Engineer: The target is pyridoxamine 5'-phosphate oxidase from Pseudomonadota, possibly one domain of it: MSMPQMVTAPSPPDRPPPDRPLLDQARVAFLLGPVSISLASHDAAGVPSLARAFGCRVAADRREVVVLVPTRTAESLLCDLAAGAPIAVVFSRPKTHETLQLKAPAARLGPLGPTDPQHMRASGNALAAELIALGYSAAFSHALVAPSKEDAVAVAFLPTLLFDQTPGPRAGRRLEPGP

The starting design is a 73-residue minibinder: MAGIYSPLTVEMPYGEDIPPQAVREALRSVRKALKEAPDDPEAEENGVRFLSSAFPDMPEEEVRRRVKEVKGE

A model of the two together, with the target as the first chain:
């Protein structure tokens, strides 16, 4: 036999998509709310790459997530994703520090849809309003969260893992699909 | 709450340490805000507050040094 049977039990395969969506309606509302969005991947040598996104959409069946990523500051991250590397995406609400992390074994890159620039502006405005309510000045808040006027790409993925990363003793716990 | 779990530490190649890239991306955001709000007398202190919130284990002196560096001072 050209490939002898494994002498040890095989590792479990990569996680398939769950039967139920990981994102129930409350989790979708959180992702679409006033949250900061960060992406991470890595190259074949394990060197991490990071980028920020500004805006999110979730498919009607709640299985696909798209985050909107300005390209100028994301070259390494986008290169790693294009090479087929896995993706982690973190959504954190400044007011509460509530944090959700989604992971997927791959992501697809594509052009922005026709309403995506509007989604990016709406996301930035909501986040700036939350920062202003927390006591940051209006000028600082808008500058911090407004995406640069540059090209952006849509990064689409099908989450297979969901973690609670809210700071505290329960951070890092894997969450199950909602009922 | 104790410590901040970096959103990137779970299953990252660097284990539980915050990647240097996360700090660099946060500083890029602060630099952008300082450049785009040059007449805001609170901008530098808002930048310090933002970084301290993102990295609560970073000493305040280091946070202030990094903010001054990206401001160009």
């Amino acid at each position: 036999m050209s490939m002898p049977q494994m002498v040890t039990a095989p590792s479990p395969p990569d996680r398939p998509p769950p039967d139920r969506p990981l994102l129930d309606q409350a989790r979708v509302a959180f992702l679409l709310g006033p949250v900061s969005i960060s992406l991470a991947s890595h190259d074949a040598a394990g060197v991490p790459s990071l980028a920020r996104a500004f805006g999110c959409r979730v498919a009607a069946d709640r299985r696909e997530v798209v985050v909107l990523v300005p390209t100028r500051t994301a070259e390494s991250l986008l290169c790693d994703l294009a090479a087929g590397a896995p993706i982690a995406v973190v959504f954190s609400r400044p007011k509460t520090h509530e944090t959700l992390q989604l992971k997927a074994p791959a992501a697809r890159l594509g052009p922005l849809g026709p309403t995506d620039p509007q989604h990016m502006r709406a996301s930035g405005n909501a986040l700036a309003a939350e920062l202003i309510a927390l006591g940051y000045s209006a000028a600082f808040s808008h500058a911090l969260v407004a995406p640069s006027k540059e090209d952006a790409v849509a990064v689409a993925f099908l989450p297979t893992l969901l973690f609670d990363q809210t700071p505290g003793p329960r951070a890092g716990r894997r969450l199950e699909p909602g009922p | 709450m104790a410590g901040i779990y970096s959103p990137l530490t779970v299953e990252m190649p660097y284990g539980e340490d915050i990647p240097p890239q996360a700090v660099r991306e946060a500083l890029r955001s602060v630099r952008k805000a300082l450049k785009e709000a040059p007449d805001d007398p609170e901008a530098e202190e808002n930048g310090v507050r933002f970084l301290s919130s993102a990295f609560p284990d970073m000493p305040e002196e280091e946070v202030r040094r990094r903010v001054k560096e990206v401001k160009g001072e």

Where does it sit?

Analyst: Its two helices meet the target's helical patch around Phe140, Ala143 and Leu144, beside loop residues Tyr136 and Ser137. Its long N-terminal loop reaches toward target Ala40 and Pro48. All structures and changes in binding here are predicted, not measured. Each trial modifies the template, meaning the best binder so far.

Engineer: Do p.Arg28Gln and p.Phe50Arg make it stickier?

Analyst: No, it is predicted to be far less sticky, with no reliable pose. In the template, helical Arg28 and Phe50 rest on target Thr73 and Leu144 respectively. A charge beside that leucine is plausibly costly, but neither substitution is tested alone.

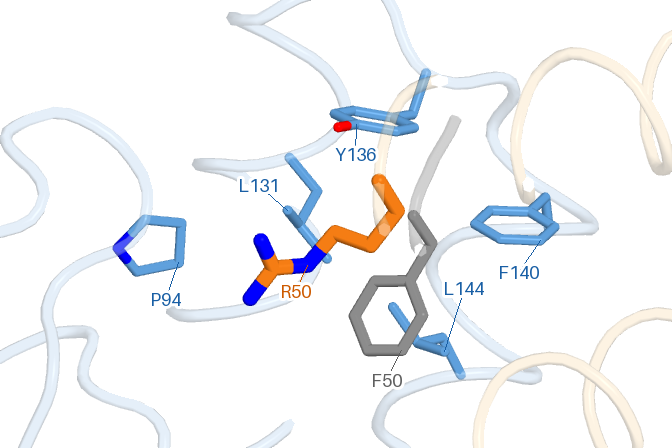
Position 50 in p.Phe50Arg, with the old side chain gray, the new one orange, and target residues including Tyr136, Phe140 and Leu144 blue. These views use one predicted model apiece and draw its polar contacts as dashes; only those that persist from model to model count as bonds in the text.

Engineer: How do p.Val10Gln and p.Phe50Leu affect the thermodynamic favourability of binding?

Analyst: It is predicted to go up, making this the template. The binder shifts, and Leu50 meets target Tyr136 and Phe140 as well as Leu144, a suitably hydrophobic setting. In the binder's loop, Gln10 grazes target Lys103, where valine had no stable contact. Either change could be responsible.

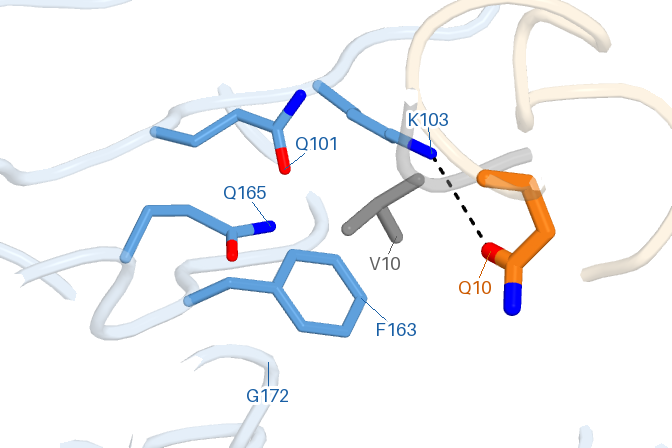
The p.Val10Gln site with target Gln101, Lys103, Phe163 and Gln165.

Engineer: Do p.Met1Gln, p.Tyr5Trp, p.Glu25Leu and p.Ser53Phe give better affinity?

Analyst: No, far poorer predicted affinity, and no trustworthy pose. Template Glu25 lies against target Leu50, Ser53 skims target His97 and Tyr136, and the other two lack stable contacts. Added bulk may interfere, but the cause is unresolved.

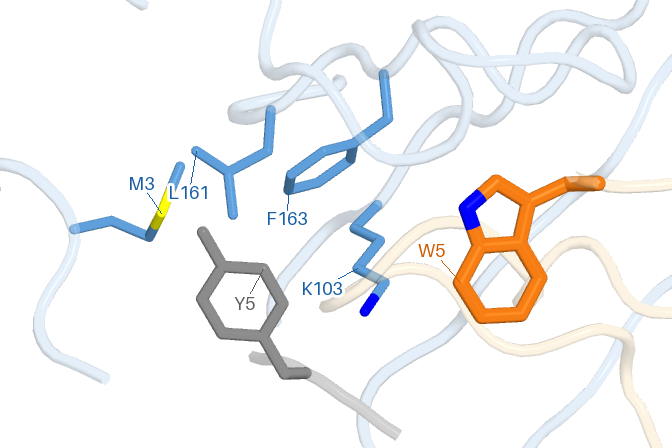
The p.Tyr5Trp variant laid onto the earlier pose, with target Met3, Lys103, Leu161 and Phe163.

Engineer: Suppose p.Ala2Ser, p.Asn46Ser, p.Arg49Met and p.Leu50Phe are introduced. What happens to binding?

Analyst: It is expected to improve, and all four carry forward. In a shifted pose, Ser46 keeps asparagine's packing and hydrogen bond to the target's Ser137 backbone. Met49 gives up arginine's bond to the target's Leu134 backbone, but lies along Gly135 and Tyr136, bonding to the latter through its own backbone. Restored Phe50 covers target Phe140 and Leu144, while Ser2 only brushes target Pro167. The second helix may fit more snugly, though the credit cannot be divided.

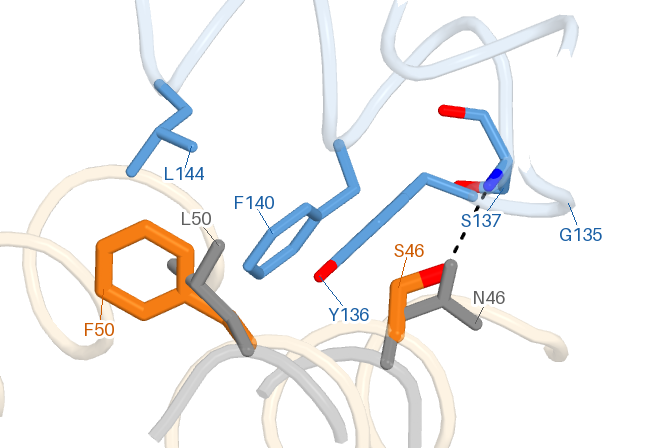
The p.Asn46Ser and p.Leu50Phe sites with target Tyr136, Ser137, Phe140 and Leu144.

Engineer: With p.Pro7Ser and p.Met49Arg, is it a stronger binder or a weaker one?

Analyst: Neither; it is predicted to bind about equivalently, so the template stays. Loop position 7 trades packing on target Ala40 and Ala88 for a glancing contact with Gln101. Arg49 regains the bond to target Leu134 and still lies on Tyr136, suggesting either long, flexible side chain can serve.

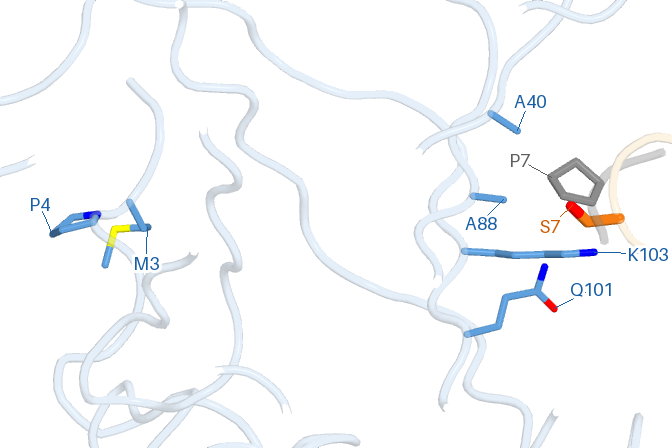
The p.Pro7Ser site with target Ala40, Ala88 and Gln101.

Engineer: Do p.Ser6Tyr and p.Ser46Ala improve binding?

Analyst: No, they worsen predicted binding. Loop position 6 loses its faint touch on target Gln101. Ala46 keeps target Phe140 but loses Tyr136 and, lacking a hydroxyl, the bond to Ser137. That seems the likelier cost.

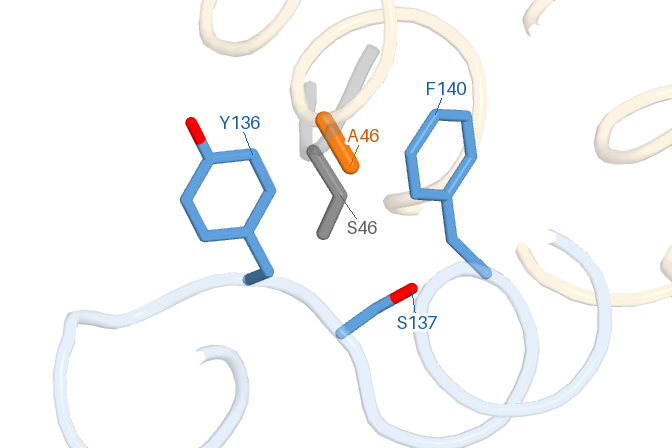
The p.Ser46Ala site with target Tyr136, Ser137 and Phe140.

Engineer: Do p.Glu36Trp and p.Asp40Gly make it stickier?

Analyst: No, far less sticky in the prediction, which settles on no clear pose. Template Glu36 only grazes target Ala143, whereas Asp40, between the binder's helices, hydrogen-bonds to target Ser137 and touches Ala139. Glycine removes that side chain and may loosen the loop; tryptophan's bulk could also hurt.

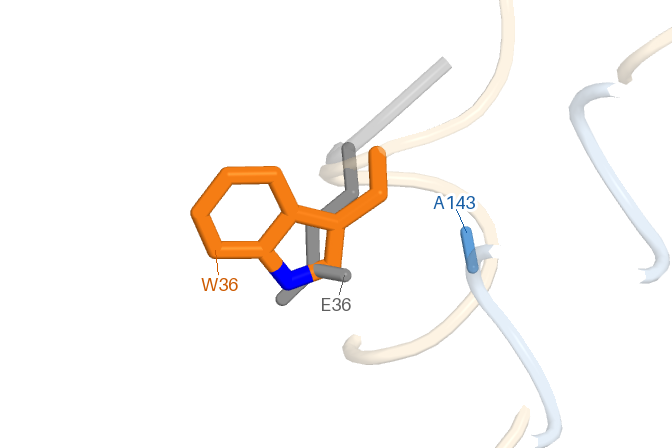
The p.Glu36Trp variant laid onto the earlier pose, with target Ala143.

Engineer: How do p.Gln10Ile, p.Glu11Gly and p.Tyr14Glu affect the favourability of binding?

Analyst: The computed favourability goes up, giving a new template. The pose moves, and Ile10 finds a hydrophobic partner in target Leu50, replacing glutamine's light contacts. Gly11 skims target Gln101 and Lys103, while position 14 lets go of target Pro167. Binder Met1, Ser2 and Lys32 gain target Pro94, His97 and Pro147 respectively, so the benefit may come from reseating the whole loop.

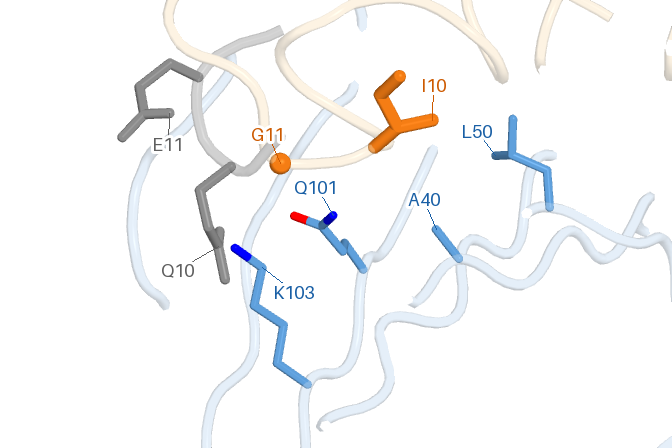
The p.Gln10Ile and p.Glu11Gly sites, with the old binder laid onto the new pose, near target Leu50, Gln101 and Lys103.

Engineer: Do p.Lys32Arg and p.Met49Phe give better affinity than the template has?

Analyst: No, poorer predicted affinity. Lys32, on the first helix, bonds to the target's backbone at Ala143 and Ala146 and lies along Pro147 and Ser148. Arginine bonds to Ala143 and Leu144 instead and loses that packing. Phe49 keeps target Tyr136 but loses Gly135. Both bulkier replacements may follow the surface less closely.

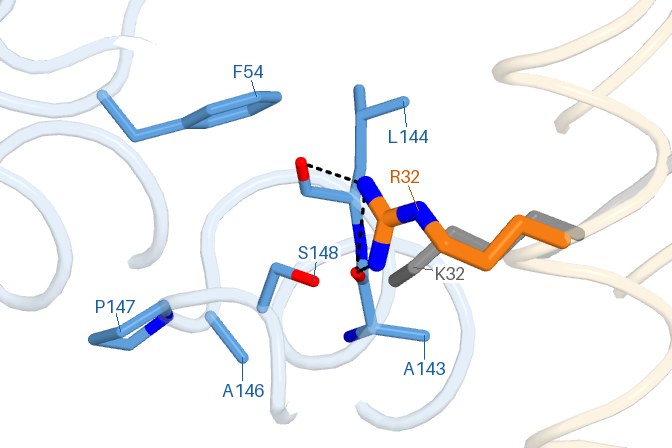
The p.Lys32Arg site with target Ala143, Leu144, Ala146, Pro147 and Ser148.

Engineer: Suppose we introduce p.Leu8Met, p.Gly11Lys, p.Pro19Ser and p.Pro38Ala?

Analyst: Probably little change in predicted binding, so the template stands. All lie in loops. Position 8 loses faint contacts, position 19 leaves target Pro48, and position 38 stays unengaged. As the pose shifts, Lys11's backbone bonds to target Gln101, perhaps offsetting the losses.

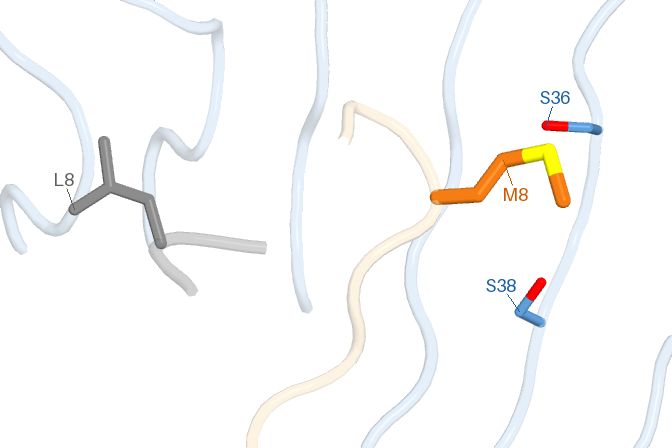
The p.Leu8Met site, with the old binder laid onto the new pose, near target Ser36 and Ser38.

Engineer: Is the p.Ile4His and p.Ala33Ile variant stronger or weaker?

Analyst: Much weaker, by prediction. His4 loses isoleucine's light contacts with target serines. On the first helix, Ile33 meets the same target residues as alanine: Phe140, Ala143 and Leu144. However, the binder shifts and loses target Thr73, Pro94 and His97, so the larger side chain may be wedging it out of place.

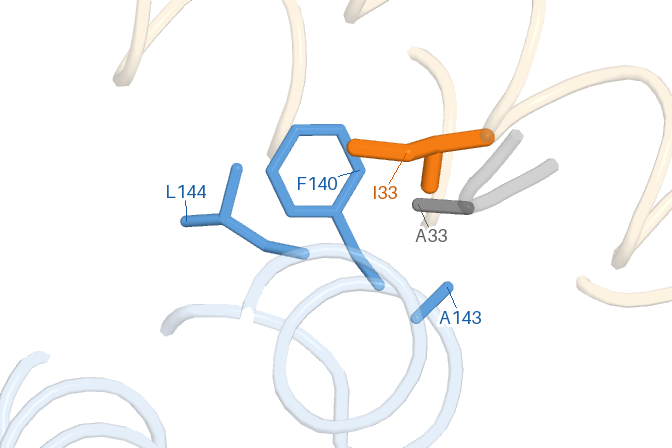
The p.Ala33Ile site with target Phe140, Ala143 and Leu144.

Engineer: Do p.Tyr5Phe and p.Asp40Asn improve binding?

Analyst: No, predicted binding is much worse. Phe5 settles against target Leu50, which tyrosine only brushed, but Asn40 loses both target Ser137 and Ala139. Aspartate's charge may matter, since a carboxylate suits a serine hydroxyl and the start of a helix, although the pair is not separated.

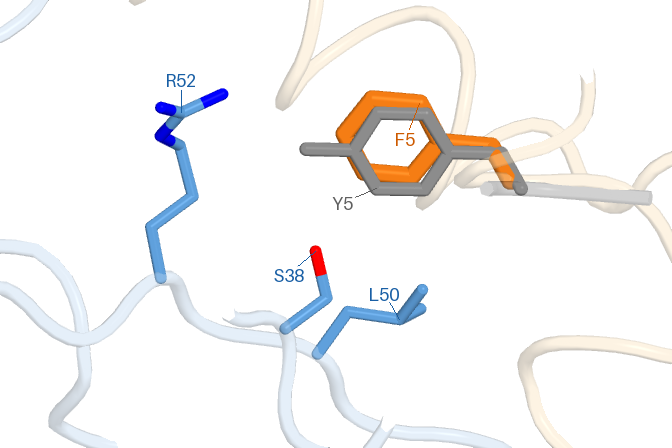
The p.Tyr5Phe site with target Ser38, Leu50 and Arg52.

Engineer: Do p.Ala33Trp, p.Ala43Ser and p.Phe50Trp make it stickier?

Analyst: No, it is modelled as far less sticky, without a dependable pose. All three template residues touch target Phe140. Tryptophan in an alanine's space could overcrowd this patch, and serine adds polarity to it.

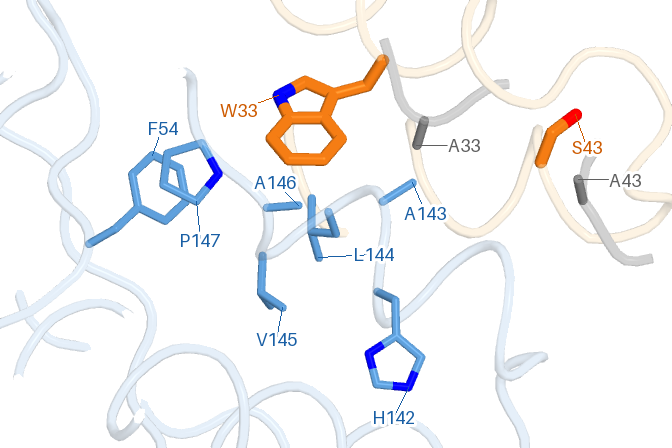
The p.Ala33Trp and p.Ala43Ser sites with target Ala143, Leu144 and neighbouring residues.

Engineer: What do p.Arg28Gln, p.Leu34Arg, p.Asp40Ile and p.Glu42Lys do to the favourability of binding?

Analyst: It goes down sharply in the prediction, and the pose is uncertain. Template Arg28 touches target Thr73, and Glu42 skims target Ser137. Ile40 cannot reproduce aspartate's hydrogen bond, and Arg34 puts charge where leucine met target Phe140. Any of the four could contribute.

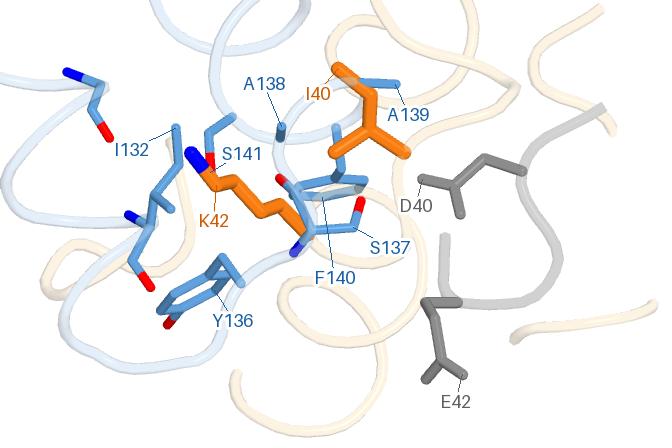
The p.Asp40Ile and p.Glu42Lys sites laid onto the earlier pose, with target Ser137, Ala139 and Phe140.

Engineer: Do p.Gly11Asn, p.Ser46Thr and p.Phe50Tyr give better affinity?

Analyst: No, far poorer computed affinity, with a shifted pose. Asn11 grazes only target Lys103. Thr46 keeps serine's packing but loses the bond to target Ser137, perhaps because branching misdirects its hydroxyl. Tyr50 swaps target Phe140 for Tyr136 and brings a polar group to a greasy patch.

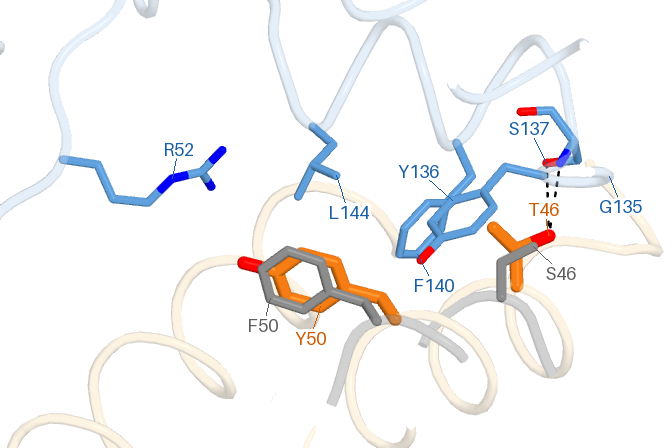
The p.Ser46Thr and p.Phe50Tyr sites with target Tyr136, Ser137, Phe140 and Leu144.

Engineer: Suppose p.Ser2Trp, p.Tyr5His, p.Leu34Met and p.Met49Val go in?

Analyst: Binding is expected to weaken greatly, and no convincing pose emerges. Template Ser2 touches target His97, Tyr5 is only lightly engaged, and Leu34 meets target Phe140. Short, branched valine may miss Met49's target partners, Gly135 and Tyr136, but no single cause stands out.

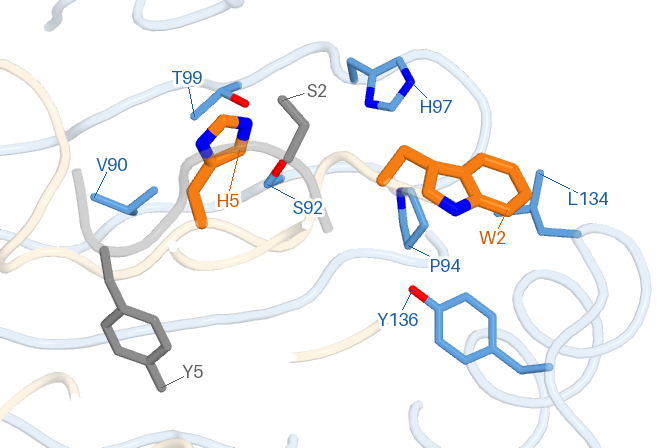
The p.Ser2Trp and p.Tyr5His sites laid onto the earlier pose, with target Pro94, His97 and Thr99.

Engineer: Is the p.Tyr5Glu and p.Phe50Trp variant stronger or weaker?

Analyst: Neither; predicted binding is about equivalent, and the template stays. Trp50 adds target Leu131 and Tyr136 to Phe140 and Leu144, while Glu5 merely brushes target Pro167. The shifted binder gains a bond from its Ser29 to target Arg52 but loses target Pro94, His97 and Pro147. Tryptophan can apparently fit here, so it need not explain the earlier loss with p.Ala33Trp and p.Ala43Ser.

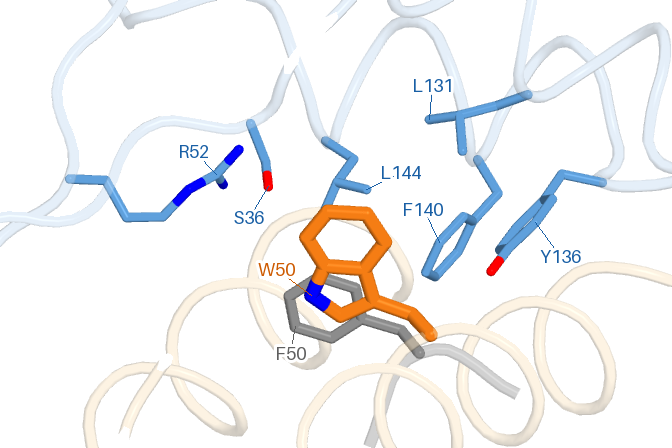
The p.Phe50Trp site with target Leu131, Tyr136, Phe140 and Leu144.

Engineer: Which design is best overall?

Analyst: The template, which has a confidently modelled interface and is predicted to bind far better than the start. Its net substitutions are p.Ala2Ser, p.Val10Ile, p.Glu11Gly, p.Tyr14Glu, p.Asn46Ser and p.Arg49Met: MSGIYSPLTIGMPEGEDIPPQAVREALRSVRKALKEAPDDPEAEESGVMFLSSAFPDMPEEEVRRRVKEVKGE

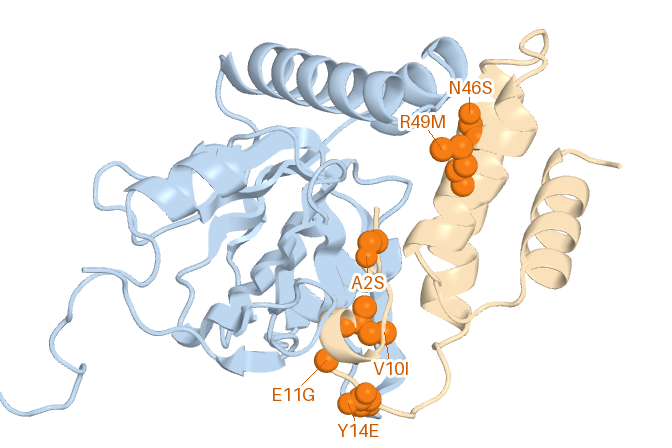
The final complex, with the target pale blue, the binder pale orange, and side chains differing from the start as orange spheres.

Engineer: What does this target want from a binder?

Analyst: The predictions favor hydrophobic cover for target Phe140 and Leu144: small alanines at binder positions 33 and 43, leucine at 34, and phenylalanine at 50, where leucine and tryptophan can also fit. Around that patch they favor binder Asp40 and Ser46 bonding to target Ser137, Lys32 bonding to the target's backbone, and a long, flexible residue at 49 along target Tyr136. The N-terminal loop appears more adaptable, with Ile10 on target Leu50 in the best design.

They argue against bulk at binder position 33, charge at 34 or 50, replacing Asp40, and losing the hydrogen bond at 46. Because substitutions always come in groups, each of these preferences remains an inference.